# A nanobody against D-alanine--poly(phosphoribitol) ligase subunit 2

A largely helical surface that mixes charged and nonpolar side chains poses a problem of desolvation. A binder must cover the nonpolar groups without stripping water from a charge and leaving it unpartnered. Here the surface belongs to D-alanine--poly(phosphoribitol) ligase subunit 2 from Fournierella, and the binder is a nanobody. All structures and effects described are computed predictions, plausible but not verified by experiment.

Target sequence: MNEAQFEQKVRCLLAEACGSSAALNEGADLLETGLLDSLALITLLAGLEDMGVEIQPTQVERDAFRTADSIAELCKTFARQAGVVV

Starting nanobody: DVQLQESGGGSVQAGGSLTLSCTASGLTFSILFMGWYRQAPGKERELIATILSSGITDYKDSVQGRFIITRDNTGDNTKSTVTLQMNRLKPEDTAVYYCNTYSLRTNRDTWGQGTRVTVSS

Predicted structure:
Amino acid sequence: MNEAQFEQKVRCLLAEACGSSAALNEGADLLETGLLDSLALITLLAGLEDMGVEIQPTQVERDAFRTADSIAELCKTFARQAGVVV
Amino acid sequence: DVQLQESGGGSVQAGGSLTLSCTASGLTFSILFMGWYRQAPGKERELIATILSSGITDYKDSVQGRFIITRDNTGDNTKSTVTLQMNRLKPEDTAVYYCNTYSLRTNRDTWGQGTRVTVSS
């Protein structure tokens, strides 16, 4: 799939995992607000694995999970390395 | 096997309304979302409205406030109908509209055949 399609799926997965479309608001701090709690993060990572993307959260800077945009960029980087996107 | 059946396209004057419908059948496992894409001549297919399995909706800015996506999951877990109410239509909304579903478990998109919407000024 192309990067734009992949990013759209990641954003949908993030909103589903957090239980709110507020997770997608520009500049929303998912860590400070608690929208991306432990359960949401596990749900997000499991969905990414189903898409062929594995991310070990302990090997990535915490700030990479702070916003929808930073998560999207992180996921695209791993998707390129995994050959999921072209 | 998921199958999508679209209906409701056609021609309308600017300022008018149309309702698109998409029935998904053969749903044997949960889908992450159902949505509507559109493709204008010479343009890439773009996602304009989504509804997640949880019921959360999201819209592209160009249709926000004019288009309303809803879903009806009544009765049968193997079927779902998604509706796109398109109001205050503009000539720039002219496109082929595609229904789409995505399943995480299979990592698979399913697409409808598309329905043409023409908005004349």

Residues are numbered sequentially along each chain, not by an antibody scheme. At the outset, the nanobody's CDR1 and CDR2 loops gather around target C12 and E16, CDR3 reaches target K9, G47 and M51, and framework residues Y37 and L47 meet target Q8. Each round mutates the parent sequence, meaning the best design so far, and is judged against it.

## Round 1: L32T

Introduced into the parent sequence, L32T is predicted to impair binding. In CDR1, L32 lies against target C12, L13 and E16, whereas the threonine variant cannot be placed reliably. A shorter, more polar side chain probably covers this mostly nonpolar patch less well.

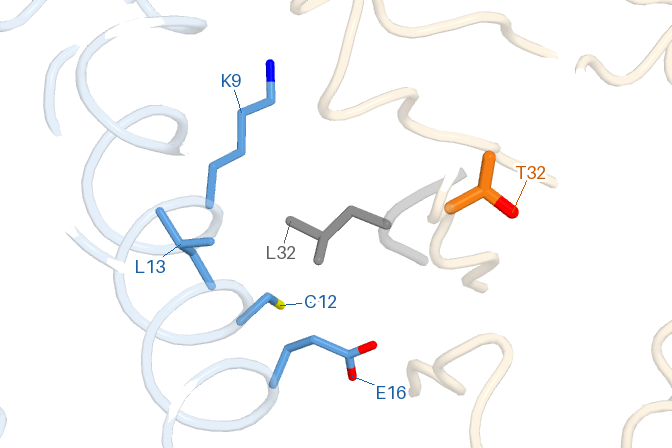
L32T overlaid on the parent's pose near target K9, C12, L13 and E16, with the old side chain gray, the new one orange and target residues blue. Here and below, any dashes link polar atoms that lie close in one sampled model; the text goes by what most predictions agree on, which may be fewer bonds.

## Round 2: S53R

The interface after S53R is predicted to be less stable. S53 in CDR2 hydrogen-bonds to target E16. Arginine could in principle form a salt bridge there, but no dependable pose emerges, perhaps because it is too long for a partner so close.

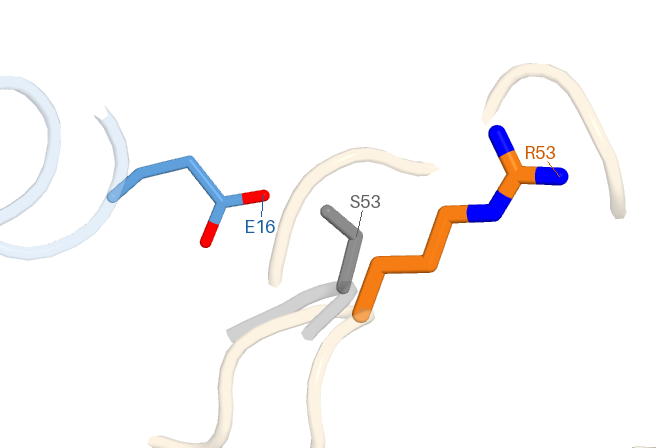
S53R overlaid on the parent's pose beside target E16.

## Round 3: S54M/Y102R

For S54M/Y102R, the computed change in binding is a large decrease. Methionine removes the hydroxyl that bonds to target E16, while arginine puts a positive charge where CDR3's Y102 rests against target K9. Either could explain why the model finds no clear binding mode.

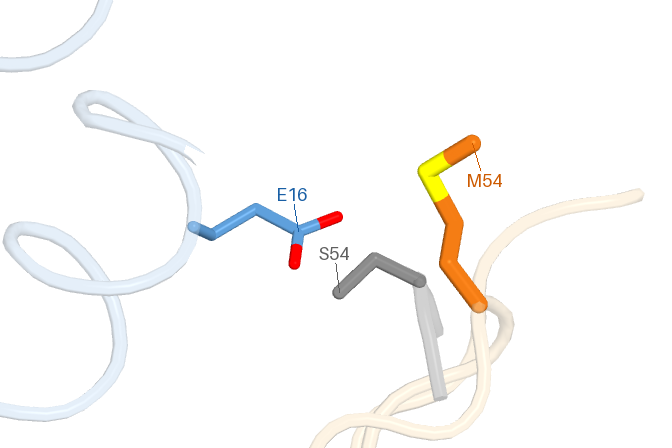
S54M overlaid on the parent's pose beside target E16.

## Round 4: L32H/Y102V

L32H/Y102V is expected to weaken binding severely. Histidine brings a polar ring to the leucine's place on target C12, L13 and E16, and valine offers target K9 much less surface than tyrosine. The pose is uncertain, and the two effects cannot be separated.

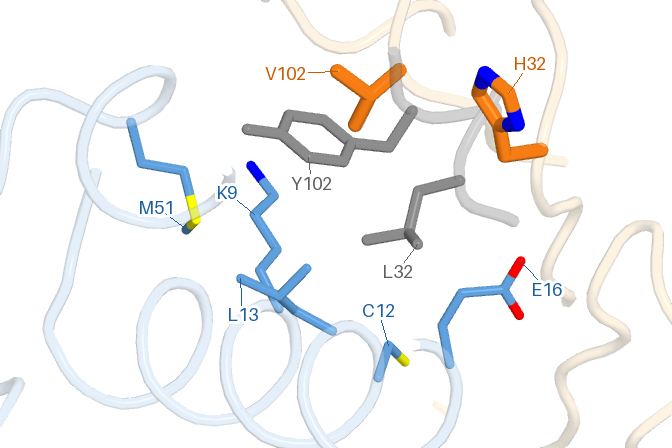
L32H/Y102V overlaid on the parent's pose near target K9, C12, L13, E16 and M51.

## Round 5: L52F/Y102I

With L52F/Y102I, the modelled interface is far less stable and has no well-defined geometry. L52 in CDR2 sits on target C12, A15 and E16, where phenylalanine may be too bulky. Isoleucine, meanwhile, lacks the flat ring that lies against target K9.

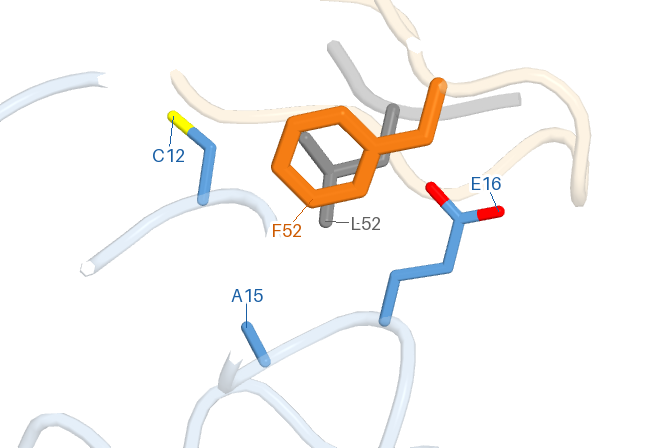
L52F near target C12, A15 and E16.

## Round 6: S53N/S54K

The predicted effect of S53N/S54K is an increase in binding. Both serines hydrogen-bond to target E16 in the parent. N53 only grazes that residue, but K54 packs against it, bonds to it through its own backbone and also bonds to the glutamate's backbone. This closer fit may explain the gain, although neither mutation is tested alone. The variant becomes the parent sequence.

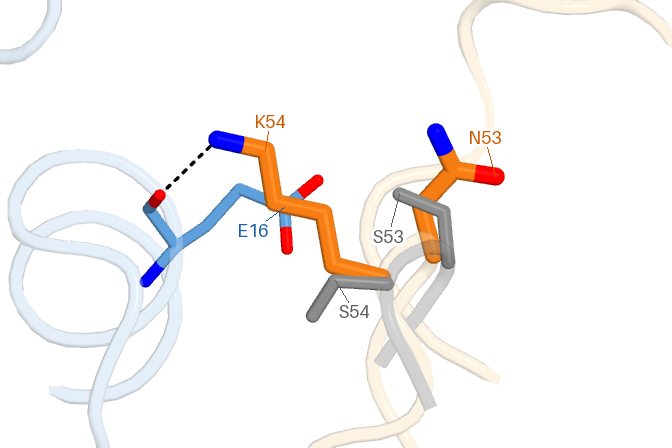
S53N/S54K beside target E16.

## Round 7: L104P

Placed in the new parent, L104P is predicted to impair binding greatly. L104 in CDR3 leans on target M51. Proline shortens the side chain and restricts the backbone, and in this background the model cannot settle on a complex.

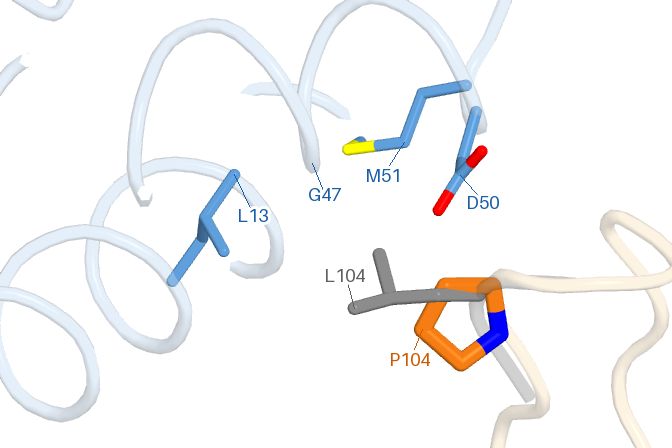
L104P overlaid on the parent's pose near target L13, G47, D50 and M51.

## Round 8: F33Y/L104F

The complex carrying F33Y/L104F is likely less stable, according to the model. In CDR1, F33 touches target Q8, K9 and C12; tyrosine adds a hydrogen bond to Q8 but leaves K9. F104 keeps target M51 and reaches D50, while binder I56 loses target S20. The new contacts apparently do not repay the rearrangement.

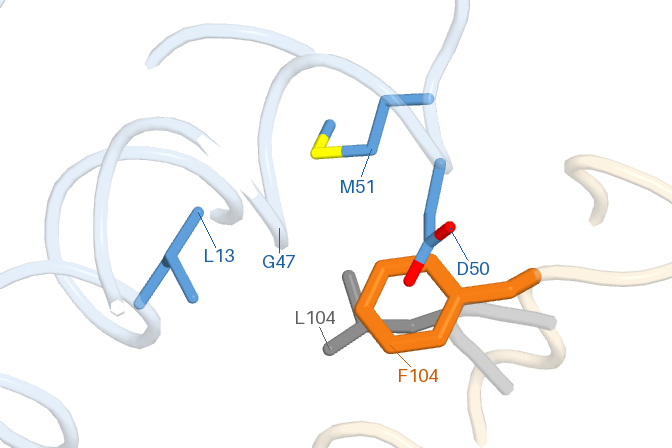
L104F near target L13, G47, D50 and M51.

## Round 9: L52G/D109A

L52G/D109A brings a steep decrease in predicted binding, with no trustworthy pose. Glycine removes the side chain covering target C12, A15 and E16, and alanine abolishes the salt bridge from CDR3's D109 to target K9. Either loss could be costly.

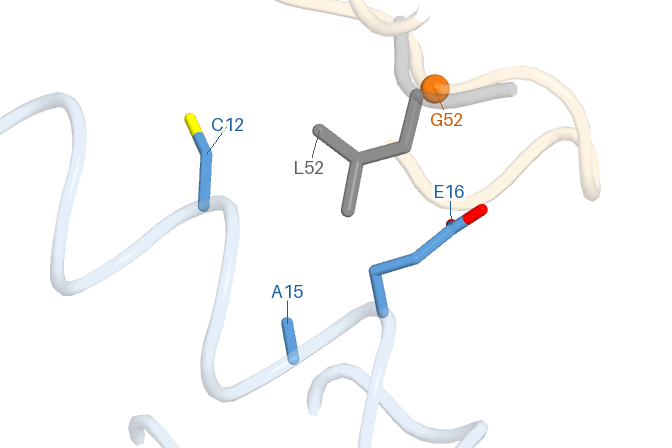
L52G overlaid on the parent's pose near target C12, A15 and E16.

## Round 10: D58H/Y102W

The D58H/Y102W pair is computed to reduce binding sharply. D58 in CDR2 only brushes target L24, whereas Y102 packs against target K9. Tryptophan preserves aromatic character but may not fit. With the variant's placement unresolved, the histidine could also be responsible.

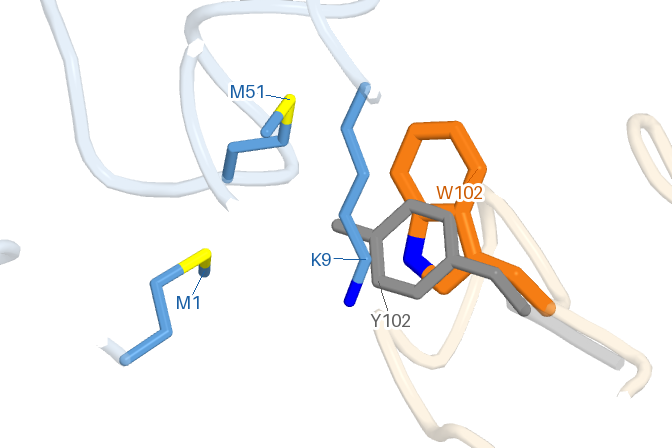
Y102W near target M1, K9 and M51.

## Round 11: T50Y/L104P

After T50Y/L104P, the interface is predicted to be far more stable. T50 in CDR2 scarcely reaches target Q8, but Y50 packs on target C12. P104 keeps the leucine's contact with target M51 and adds G47. Elsewhere, binder R105 forms a salt bridge with target D50 and binder I56 gains target A15, while binder L47 and L52 release target Q8 and A15, respectively.

L104P alone fares badly in the same parent, so Y50 makes the difference, perhaps by seating the nanobody in a way that suits the proline. Whether Y50 would help alone is untested. Both mutations are carried forward.

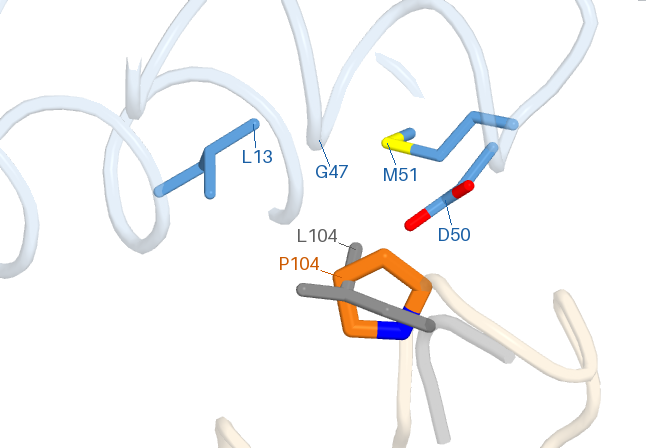
L104P near target L13, G47, D50 and M51.

## Round 12: T106N

For T106N, the expected change in binding is an increase. Neither threonine nor asparagine makes a lasting target contact from this CDR3 position, so contacts do not explain the gain. An effect on loop shape is possible. N106 joins the parent sequence.

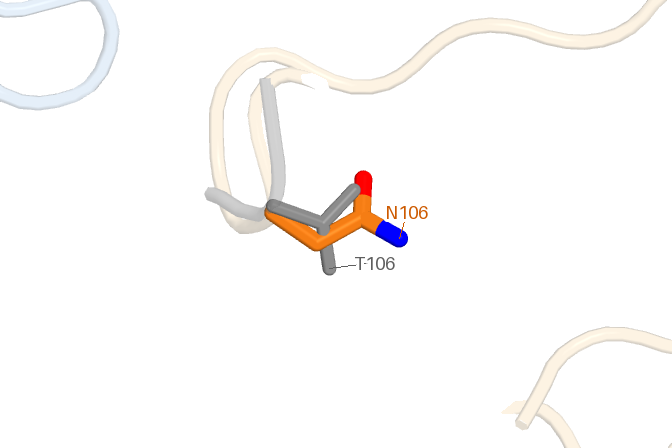
T106N, with no target residue close enough to be drawn.

## Round 13: P104F

P104F is predicted to undermine binding severely. Proline fits against target G47 and M51, while the phenylalanine variant has no convincing pose. Glycine leaves a helix surface open to close approach, which may favor a compact ring now that Y50 is present.

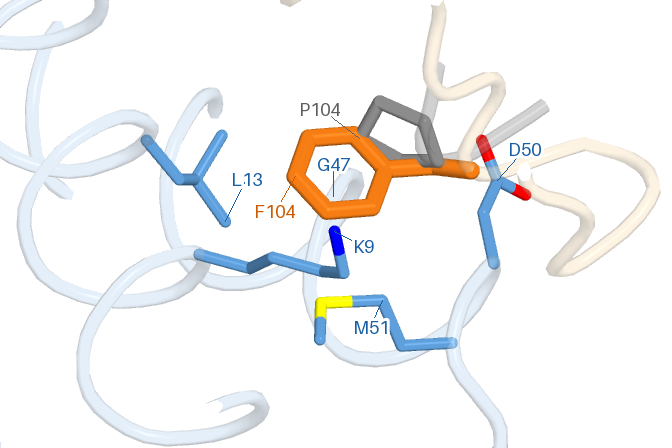
P104F near target K9, L13, G47, D50 and M51.

## Round 14: N107Y

The modelled interface after N107Y is much less stable. N107 in CDR3 packs on target M51 and hydrogen-bonds to its backbone, whereas tyrosine keeps no persistent contact. The small amide seems to supply a geometry that the longer phenol cannot reproduce.

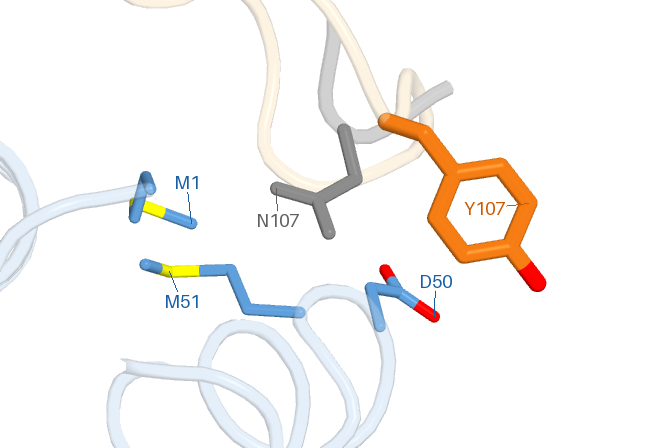
N107Y near target M1, D50 and M51.

## Round 15: I56K/Y102E

The forecast for I56K/Y102E is a large decrease in binding. I56 in CDR2 covers target A15, G19, S20 and S21, which offer lysine no countercharge. Glutamate might pair with target K9, but it sacrifices the tyrosine's packing. No reliable pose is available to distinguish these explanations.

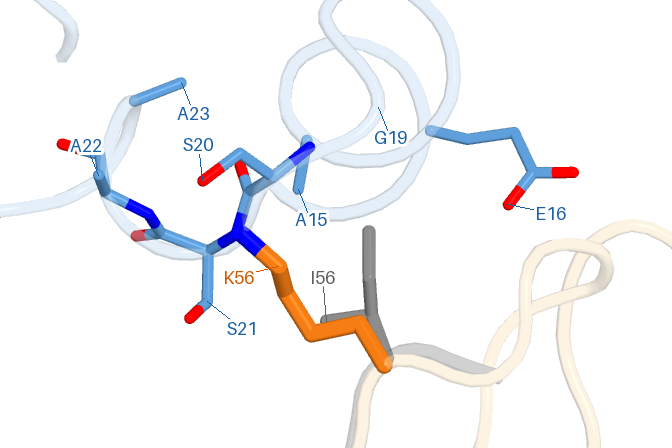
I56K overlaid on the parent's pose near target A15, E16, G19, S20 and S21.

## Round 16: L52A/K54S

In the model, L52A/K54S strongly impairs binding. Alanine retains target E16 but loses C12. Serine still hydrogen-bonds to E16, yet lacks the lysine's packing and its bond to the target backbone. Binder F33 and L47 regain target K9 and Q8, while P104 loses target G47 and the bridge from R105 to target D50 breaks. Changes in CDR2 thus appear to shift the whole interface.

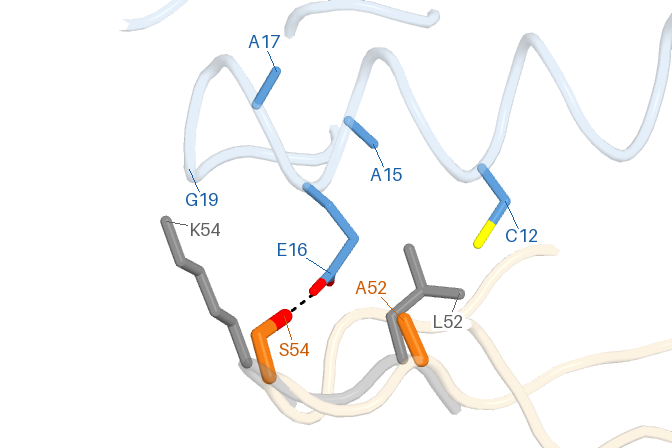
L52A/K54S near target C12, A15, E16, A17 and G19.

## Round 17: L32F/R105K

L32F/R105K leaves the predicted interface far less stable. F32 keeps none of the leucine's steady contacts with target C12, L13 and E16. K105, though still positive, only skims target D50 in place of the salt bridge. Binder Y102 picks up target M1, apparently small compensation. Conserving hydrophobicity and charge does not conserve shape or reach.

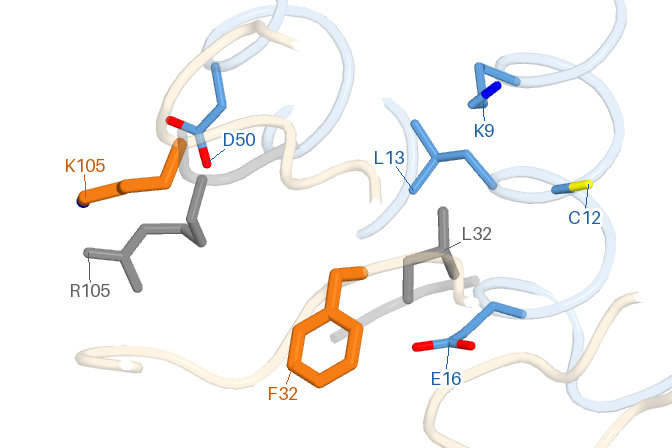
L32F/R105K near target K9, C12, L13, E16 and D50.

## Round 18: L52M/I56Y

The computed consequence of L52M/I56Y is a large drop in binding, and the pose becomes uncertain. Flexible methionine replaces the leucine on target C12 and E16, and bulky tyrosine replaces the isoleucine on target A15 and G19 to S21. Either may spoil a fit that suits branched aliphatic side chains.

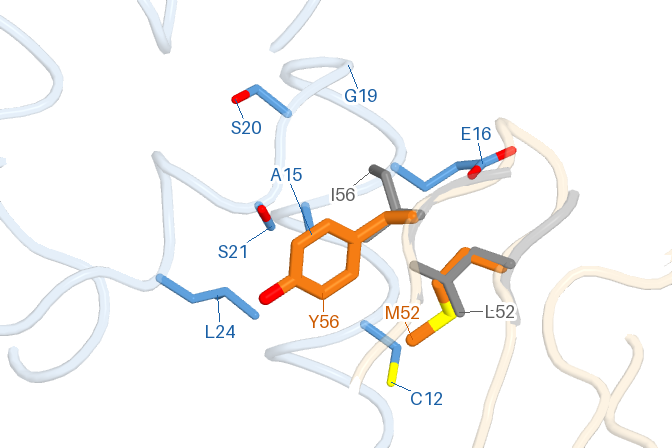
L52M/I56Y overlaid on the parent's pose near target C12, A15, E16, G19, S20, S21 and L24.

## What the target asks of a binder

The best design is that of round 12, which carries T50Y/S53N/S54K/L104P/T106N. It has a confidently modelled interface and is predicted to bind far better than the starting nanobody.

Final sequence: DVQLQESGGGSVQAGGSLTLSCTASGLTFSILFMGWYRQAPGKERELIAYILNKGITDYKDSVQGRFIITRDNTGDNTKSTVTLQMNRLKPEDTAVYYCNTYSPRNNRDTWGQGTRVTVSS

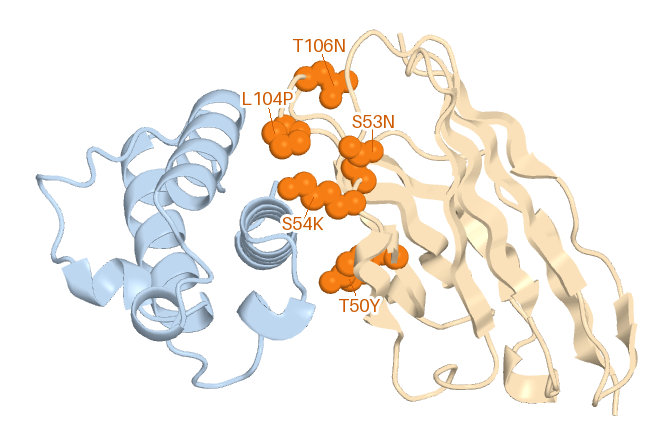
The final complex, with the target pale blue, the binder pale orange and side chains that differ from the start as orange spheres.

The predictions favor a nonpolar cover over target C12, made of binder leucines at 32 and 52 and aromatic rings at 33 and 50. Beside it, target E16 is best met by the packing and hydrogen bonds of K54, accompanied by N53, and the surface from target A15 to S21 by the branched I56.

In CDR3, they favor a compact P104 against target G47 and M51, provided Y50 is present, and the N107 amide at the backbone of M51. N106 helps without a steady contact. Binder R105 pairs with target D50, and target K9 receives both the D109 carboxylate and the Y102 ring. Every variant lacking that ring fares much worse, although each carries a second mutation.

The predictions argue against arginine at binder position 53, bulky rings at 104 and 107, and replacing the aliphatic residues at 32, 52 and 56, though the evidence for the last two comes only from paired mutations. On this surface, a complementary charge or a larger side chain seems to be of little use unless it also fits.